Designing a minibinder against a Sutterella NlpE domain

An aspartate flanked by two cysteines marks this site, placing a negative charge in a loop beside a largely nonpolar surface. It belongs to the target, an NlpE C-terminal OB domain-containing protein from Sutterella. All structures and outcomes described here were computed, so even the most plausible effect on binding remains a prediction.

Target sequence: MKNASRISIAALCAAAALGLAGCNSPSSGTAPEAAPVQVQAQDLTPMQKAAGVYAGELPCADCSGIRTTLYLRANGVYTRISEYVGRDTFEDGGQWTIDEKGVVTMTPAVKGGQPSLARVEEGAVRLLNADGDAVEGPMADLYVLKKDQ

Starting binder, 65 residues: QSLYEAYLYMRRNPDGAIFGRLLREDYGNGSGELLSKEQRREFVERHRRQFSPRSYRVLRRYANQ

Predicted starting complex, target first:
Amino acid sequence: MKNASRISIAALCAAAALGLAGCNSPSSGTAPEAAPVQVQAQDLTPMQKAAGVYAGELPCADCSGIRTTLYLRANGVYTRISEYVGRDTFEDGGQWTIDEKGVVTMTPAVKGGQPSLARVEEGAVRLLNADGDAVEGPMADLYVLKKDQ
Amino acid sequence: QSLYEAYLYMRRNPDGAIFGRLLREDYGNGSGELLSKEQRREFVERHRRQFSPRSYRVLRRYANQ
């Protein structure tokens, strides 16, 4: 490969430029060796790993369901679209974060908006109640939004 | 189990439409299972006059979960 010239960028992702240490570095302040954590950190952050589009239909007390689409963007912005089937559609958005336990907190930008919680699971997020607890019992699996990406 | 029982009762009861509307108006959320315990108690007492006595009793049990 003719890459390797400088590890700096190449260090990164598949398209990474070539920050390398290889045979083609002239005077080579090769420095590059620096971080091939292989891939490393360039590894996705927890937010980058959780970012994506999640969808499902939540139980609705006065309709047949709430078709919910949640966009978690890697820059910390979320958008949530909630279609109450046969009724109105609502949209909210704001900032989201994720903690070391995989719990996502969505803080709406609208004044007075209530934060929402979810836990990342394999290929999904599970919505949590405002105390941070998962729904239990026969309806538990209805509060899961599957990842679309 | 009382959250699930309250949900089933309200889906079959005329007061269910009132319950769902008020959840949406107060919390932006039509599913009561995502409320905290404190939110459940506040919600049920805030709106107690809007429900029949039987529906209120069901909702009071829900609020104590």
């Amino acid at each position: 490969m003719k890459n390797a010239s400088r590890i700096s960028i190449a260090a990164l992702c598949a398209a990474a430029a070539l920050g390398l240490a290889g045979c083609n570095s002239p005077s080579s302040g090769t420095a590059p060796e620096a971080a091939p954590v292989q891939v490393q950190a360039q590894d996705l952050t927890p937010m980058q790993k959780a970012a994506g589009v999640y969808a499902g239909e939540l139980p609705c007390a006065d309709c047949s369901g709430i078709r919910t689409t949640l966009y978690l963007r890697a820059n910390g912005v979320y958008t949530r679209i909630s279609e109450y089937v046969g009724r109105d559609t609502f949209e909210d958005g704001g900032q989201w974060t994720i903690d070391e336990k995989g719990v996502v907190t969505m803080t709406p930008a609208v004044k007075g908006g209530q934060p929402s919680l979810a836990r990342v699971e394999e290929g999904a997020v599970r919505l949590l109640n405002a105390d941070g607890d998962a729904v239990e019992g026969p309806m538990a699996d209805l509060y899961v939004l599957k990842k679309d990406q | 189990q009382s959250l699930y029982e309250a949900y089933l009762y309200m889906r079959r009861n005329p007061d269910g439409a009132i319950f769902g509307r008020l959840l949406r108006e107060d919390y932006g959320n039509g599913s009561g299972e995502l409320l905290s315990k404190e939110q459940r108690r506040e919600f049920v007492e805030r709106h107690r006059r809007q429900f029949s006595p039987r529906s209120y009793r069901v909702l009071r049990r829900y609020a104590n979960q």

That aspartate, the target's Asp62, formed a salt bridge with Arg24 in the binder's second helix. From the first helix, Tyr4 and Tyr7 lay against the target's Met139, and Arg11 hydrogen-bonded to the backbone of the target's Cys60 and Cys63. A long binder loop ran from the target's Tyr84 past Tyr143 to Ala130. Each trial was compared with the parent sequence, meaning the best design up to that point.

Trial 1, S31F+E33D, left predicted binding about the same, and neither change was kept. Both lay in the binder's loop. Phe31, like the serine, only grazed the target's Pro59 and Tyr143, so its ring found little to cover. Asp33 preserved the glutamate's hydrogen bond and packing with Tyr143, suggesting that either acid could reach it.

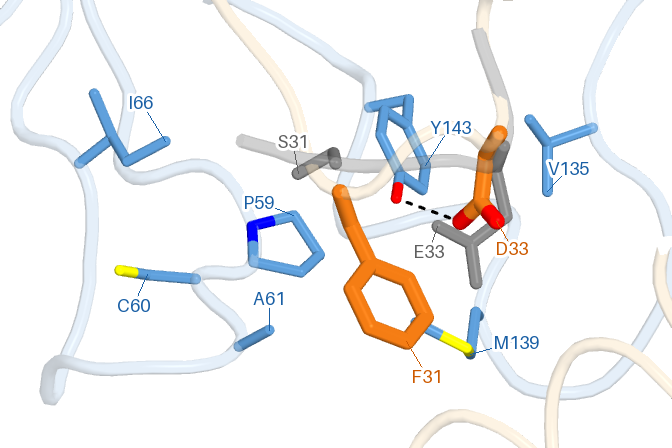
S31F+E33D near the target's Pro59 and Tyr143, with old side chains in gray, new ones in orange and target residues in blue. Each close-up shows one of several predicted models, with close polar atoms joined by dashes; the text goes by what most predictions agree on, which may be fewer bonds.

Trial 2, Y7F+L35F, brought a predicted loss and was dropped. The binder's Tyr7 had rested on the target's Pro59 and Met139, while Leu35 in the loop had brushed Asn129 and Ala130. The variant could not be placed reliably on the target, so the missing hydroxyl and the added bulk both remained possible causes.

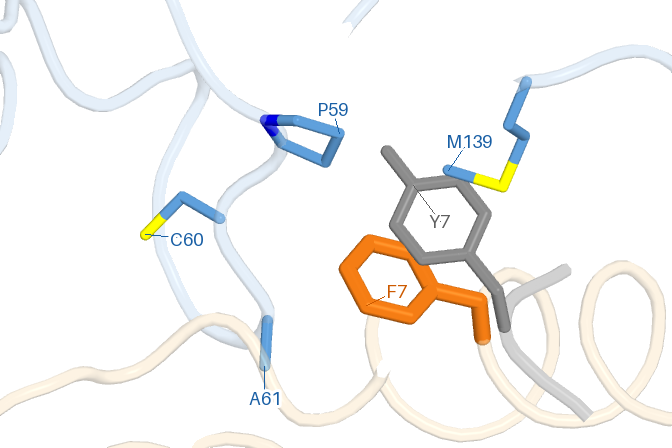
Y7F beside the target's Pro59, Cys60, Ala61 and Met139.

Trial 3, G32Q, produced a predicted gain and became the parent sequence. The loop's Gly32 had made no lasting contact, whereas glutamine reached lightly toward the target's Leu58, Ile66 and Tyr84. Elsewhere, the binder's Asn29 settled against the target's Phe90, and its Gln39 lost a hydrogen bond to the target's Gln114. Replacing a flexible glycine may have helped seat the loop, since the new side chain's own contacts were slight.

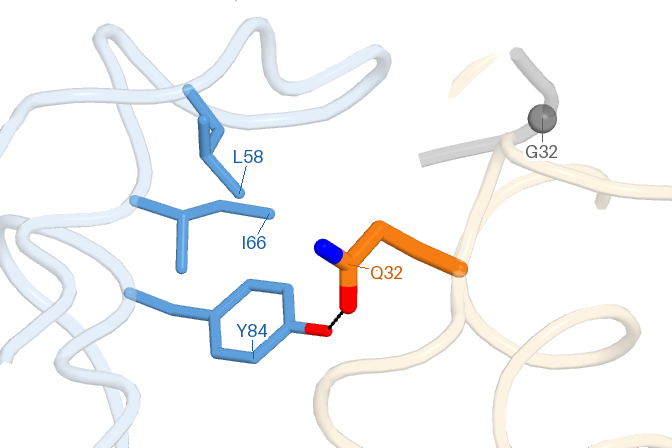
G32Q near the target's Leu58, Ile66 and Tyr84, with the old binder superimposed on the new pose.

In trial 4, R21Y led to a predicted loss and was discarded. Arginine and tyrosine at this second-helix position both just skimmed the target's Asp62, but the binder's Arg11 lost its hydrogen bond to the Cys63 backbone. A positive charge near the aspartate may have been useful even without close contact.

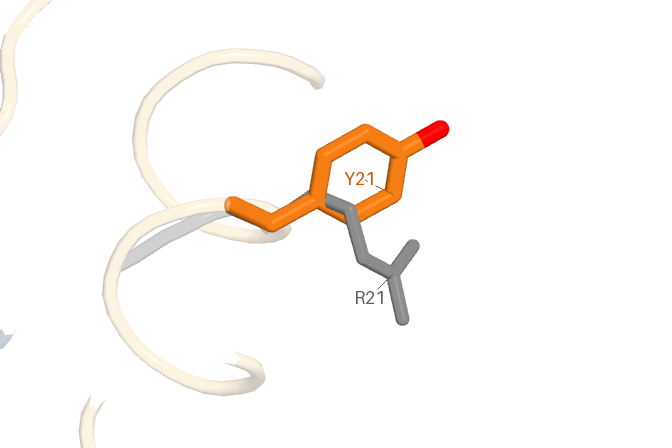
R21Y, with no target residue near enough to be drawn.

Trial 5, S31T, also gave a predicted loss, leaving the parent sequence in place. Threonine adds a methyl group to serine, but neither residue touched the target consistently here, and the contacts did not explain the result.

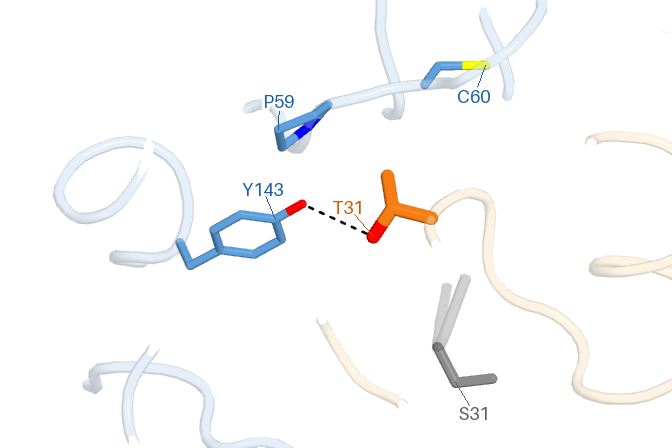
S31T near the target's Pro59, Cys60 and Tyr143, with the old binder superimposed on the new pose.

Trial 6, L8E+E33F, delivered a large predicted gain, and both changes were carried forward. Position 8, in the first helix, had no regular target contact before or after. Glu33, which by now hydrogen-bonded to the backbone of the target's Ala61, gave way to a ring that packed against that alanine. The binder's Gln32 came to rest on Cys60 and formed hydrogen bonds with the Ala61 backbone and Asp62, although Arg11 lost its bond to Cys63. Removing an acid near Asp62 may have made room for the neutral glutamine, but the two changes were never tested separately.

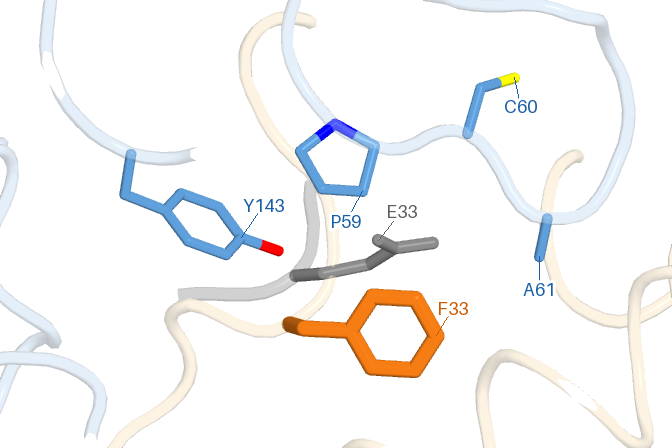
E33F beside the target's Pro59, Cys60, Ala61 and Tyr143.

Trial 7, L3P+S31T, caused a large predicted loss and was set aside. The binder's Leu3 had packed against the target's Met139, a contact proline did not keep. Ser31 had lain against the target's Leu58, while threonine only grazed Ile66 and Tyr84. The binder's Tyr4 also left Pro138, its Tyr7 shifted from Met139 to Ala61, and its Gln32 left Cys60. The first helix appeared to have loosened its hold.

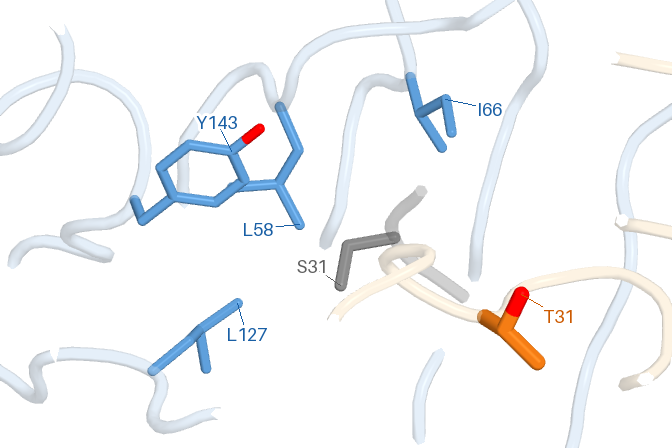
S31T among the target's Leu58, Ile66, Leu127 and Tyr143.

With L3P+N29P, trial 8 showed a large predicted loss, and the pair was rejected. Pro3 again failed to engage the target's Met139. In the loop, Pro29 extended the asparagine's contact with the target's Phe90 to Ser82 and Tyr84, but the binder's Arg24 and Gln32 both lost their bonds to Asp62. Wider packing at one position was evidently no guarantee of a better interface overall.

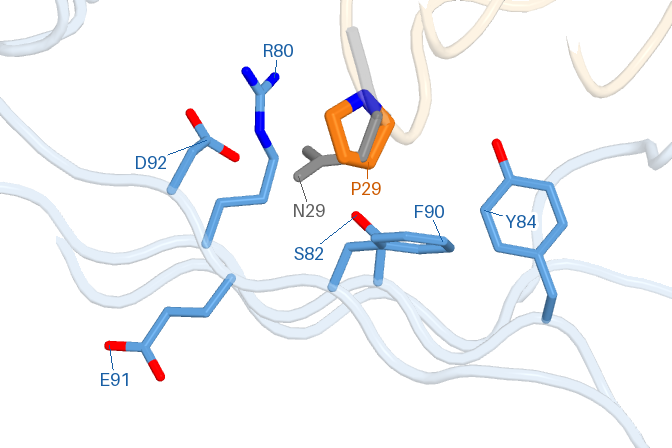
N29P over the target's Ser82, Tyr84 and Phe90.

Trial 9, R21M+S36G, was a large predicted loss and was not retained. It removed the binder's positive charge near the target's Asp62, along with the serine side chain at a loop position that had rested on Ala130. Glycine may also have made the loop more mobile, but no dependable pose emerged to tell these effects apart.

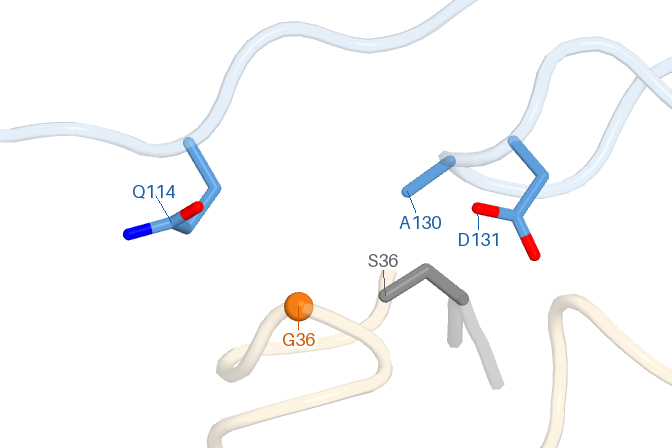
S36G near the target's Gln114, Ala130 and Asp131, with the variant superimposed on the earlier design's pose.

Trial 10, R11D+L35Q, likewise ended in a large predicted loss and was dropped. The binder's Arg11 had been lightly touching the target's Cys60 and Ala61, and Leu35 had been brushing Asn129 and Ala130. An aspartate at 11 might be repelled by the nearby Asp62, and glutamine made position 35 polar. The variant's placement was too uncertain to confirm either explanation.

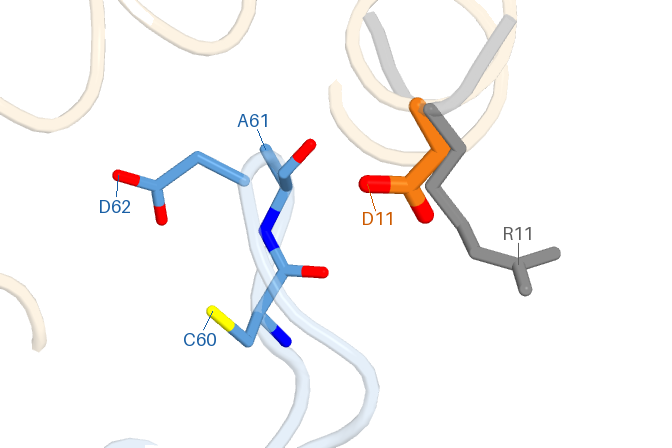
R11D near the target's Cys60, Ala61 and Asp62, with the variant superimposed on the earlier design's pose.

Trial 11 applied S31T alone to the current parent sequence and made no appreciable predicted difference, so serine stayed. Threonine gave up the serine's contact with the target's Leu58, apparently at little cost. The same change had fared worse in trial 5, showing how an outcome can depend on the surrounding sequence.

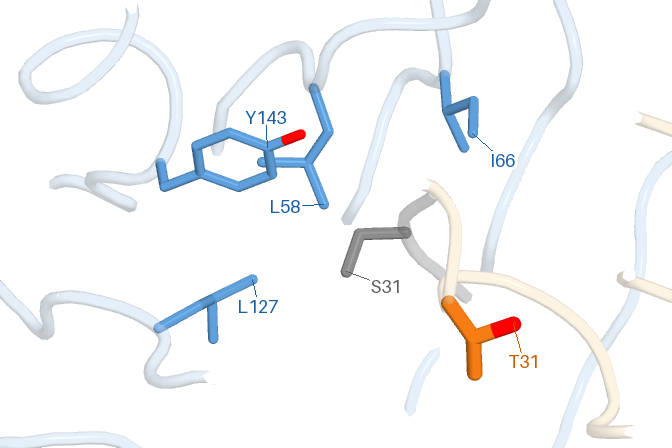
S31T near the target's Leu58, Ile66 and Tyr143.

In trial 12, L3P by itself gave a large predicted loss and was discarded. Packing between position 3 and the target's Met139 vanished, and the binder's Gln32 lost its contacts with Cys60, Asp62 and Tyr143. New contacts, including a salt bridge from the binder's Arg24 to the target's Asp88, did not compensate. Proline lacks leucine's reach and restricts the backbone, which probably unsettled the first helix's fit. This change could have accounted for much of the loss in trials 7 and 8.

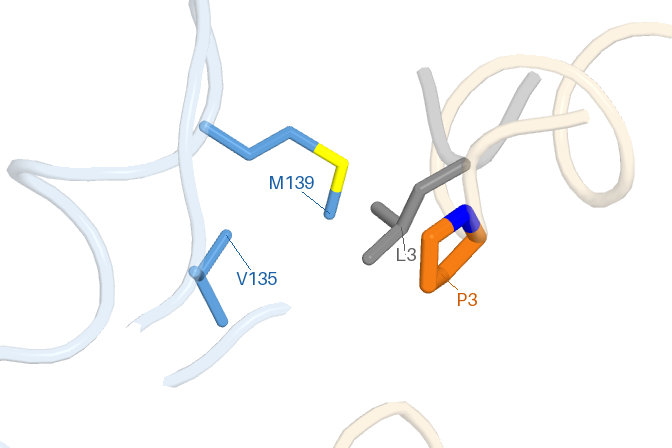
L3P beside the target's Val135 and Met139.

Trial 13, G30S+S36M, resulted in a large predicted loss, and the parent sequence stood. The binder's Gly30 had hydrogen-bonded through its backbone to the target's Tyr84, and Ser36 had sat against Ala130. Both loop positions grew, so crowding was plausible, as was the loss of a backbone shape available to glycine. Without a reliable pose, neither could be established.

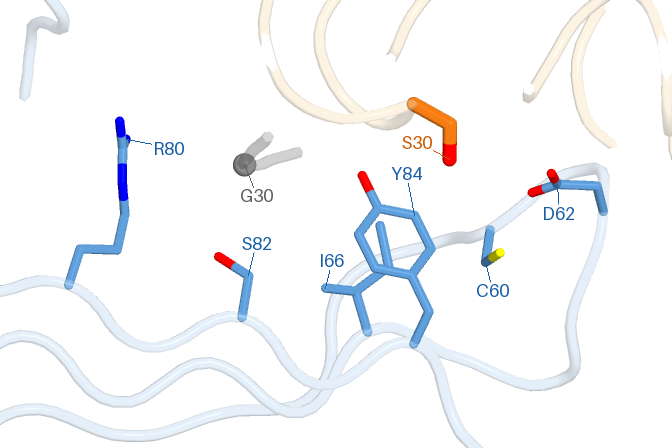
G30S near the target's Ile66, Ser82 and Tyr84, with the variant superimposed on the earlier design's pose.

Trial 14, D15E+N29P, yielded a predicted gain and became the parent sequence. Neither acid at position 15, in the second helix, held a contact with the target. Pro29 lay against the target's Phe90, as asparagine had, and the binder's Gln32 gained packing with Ile66. Proline's nonpolar ring suits an aromatic neighbor and may have stiffened the loop, although a contribution from Glu15 could not be excluded. The result pointed further to L3P as the trouble in trial 8.

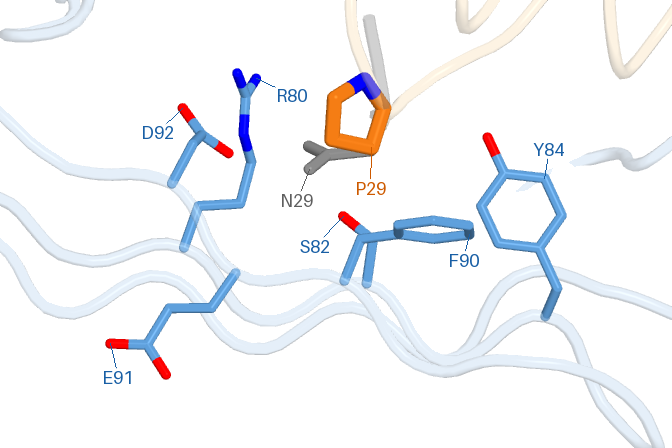
N29P beside the target's Tyr84 and Phe90.

For trial 15, F19Y+S36N, the outcome was a predicted loss, and neither change was adopted. Tyr19, in the second helix, kept the phenylalanine's contact with the target's Ala61. Asn36 exchanged the serine's packing on Ala130 for packing and a hydrogen bond with Asp131. The binder's Phe33 gained contact with Pro59, but Gln32 lost its hold on Asp62, Ile66 and Tyr143, which may have outweighed these additions.

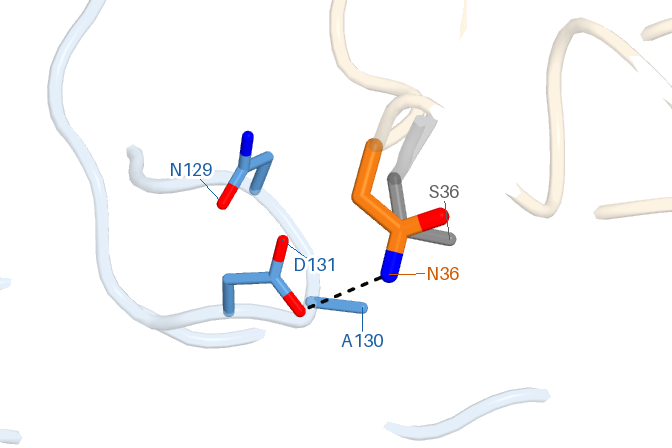
S36N near the target's Asn129, Ala130 and Asp131.

Trial 16, L35I+S36D, incurred a large predicted loss and was rejected. Ile35 lost the leucine's faint contact with the target's Asn129 and Ala130, while Asp36 put a negative charge close to the target's Asp131. The binder's Phe33 reached Met139, but Arg11 left Ala61, and Gln32 left Cys60 and Asp62. Repulsion between the aspartates was a likely contributor, though it was not isolated.

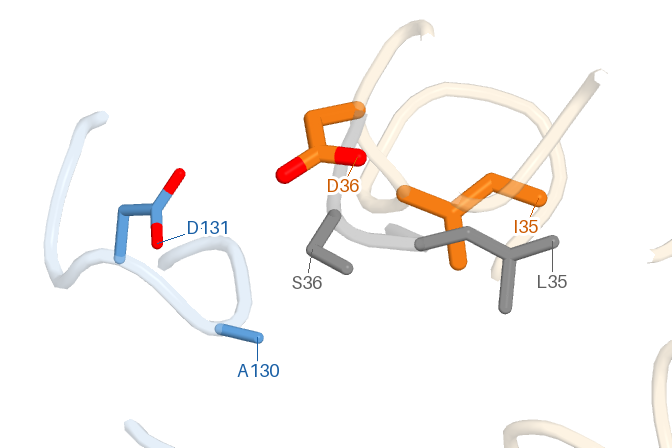
L35I+S36D beside the target's Ala130 and Asp131.

The best design overall came from trial 14 and carried L8E+D15E+N29P+G32Q+E33F. It showed a large predicted gain over the start, with a confidently modelled interface.

Final binder: QSLYEAYEYMRRNPEGAIFGRLLREDYGPGSQFLLSKEQRREFVERHRRQFSPRSYRVLRRYANQ

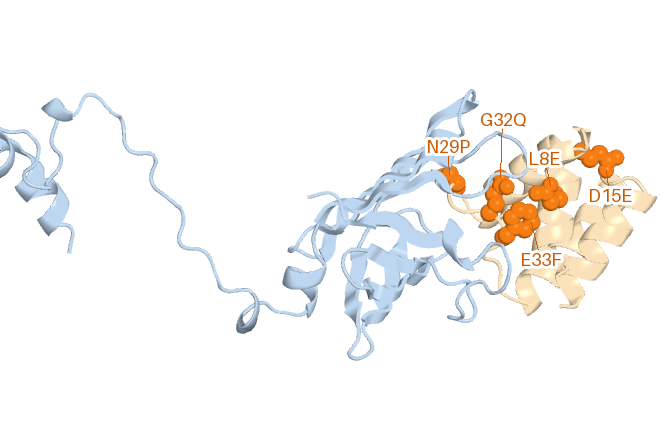
The whole final complex, with the target in pale blue, the binder in pale orange and side chains that differ from the start as orange spheres.

The predictions favor a binder that meets the target's Asp62 with positive or neutral polar partners, here Arg24 and Gln32, while Arg11 bonds to the neighboring cysteine backbone. Around these, they favor nonpolar and aromatic packing: the binder's Leu3, Tyr4 and Tyr7 on the target's Met139, Phe19 and Phe33 on Ala61, Pro29 on Phe90, and Leu34 on Leu127 and Tyr143. Backbone hydrogen bonds from the binder's Gly30, Gln32, Leu34 and Lys37 complete the modelled interface.

The predictions argue most clearly against proline at binder position 3, and also against tyrosine in place of Arg21. More tentatively, because the evidence came from paired changes, they favor keeping Gly30, Leu35 and Ser36, and avoiding acids at positions 11 and 36, close to the target's own aspartates.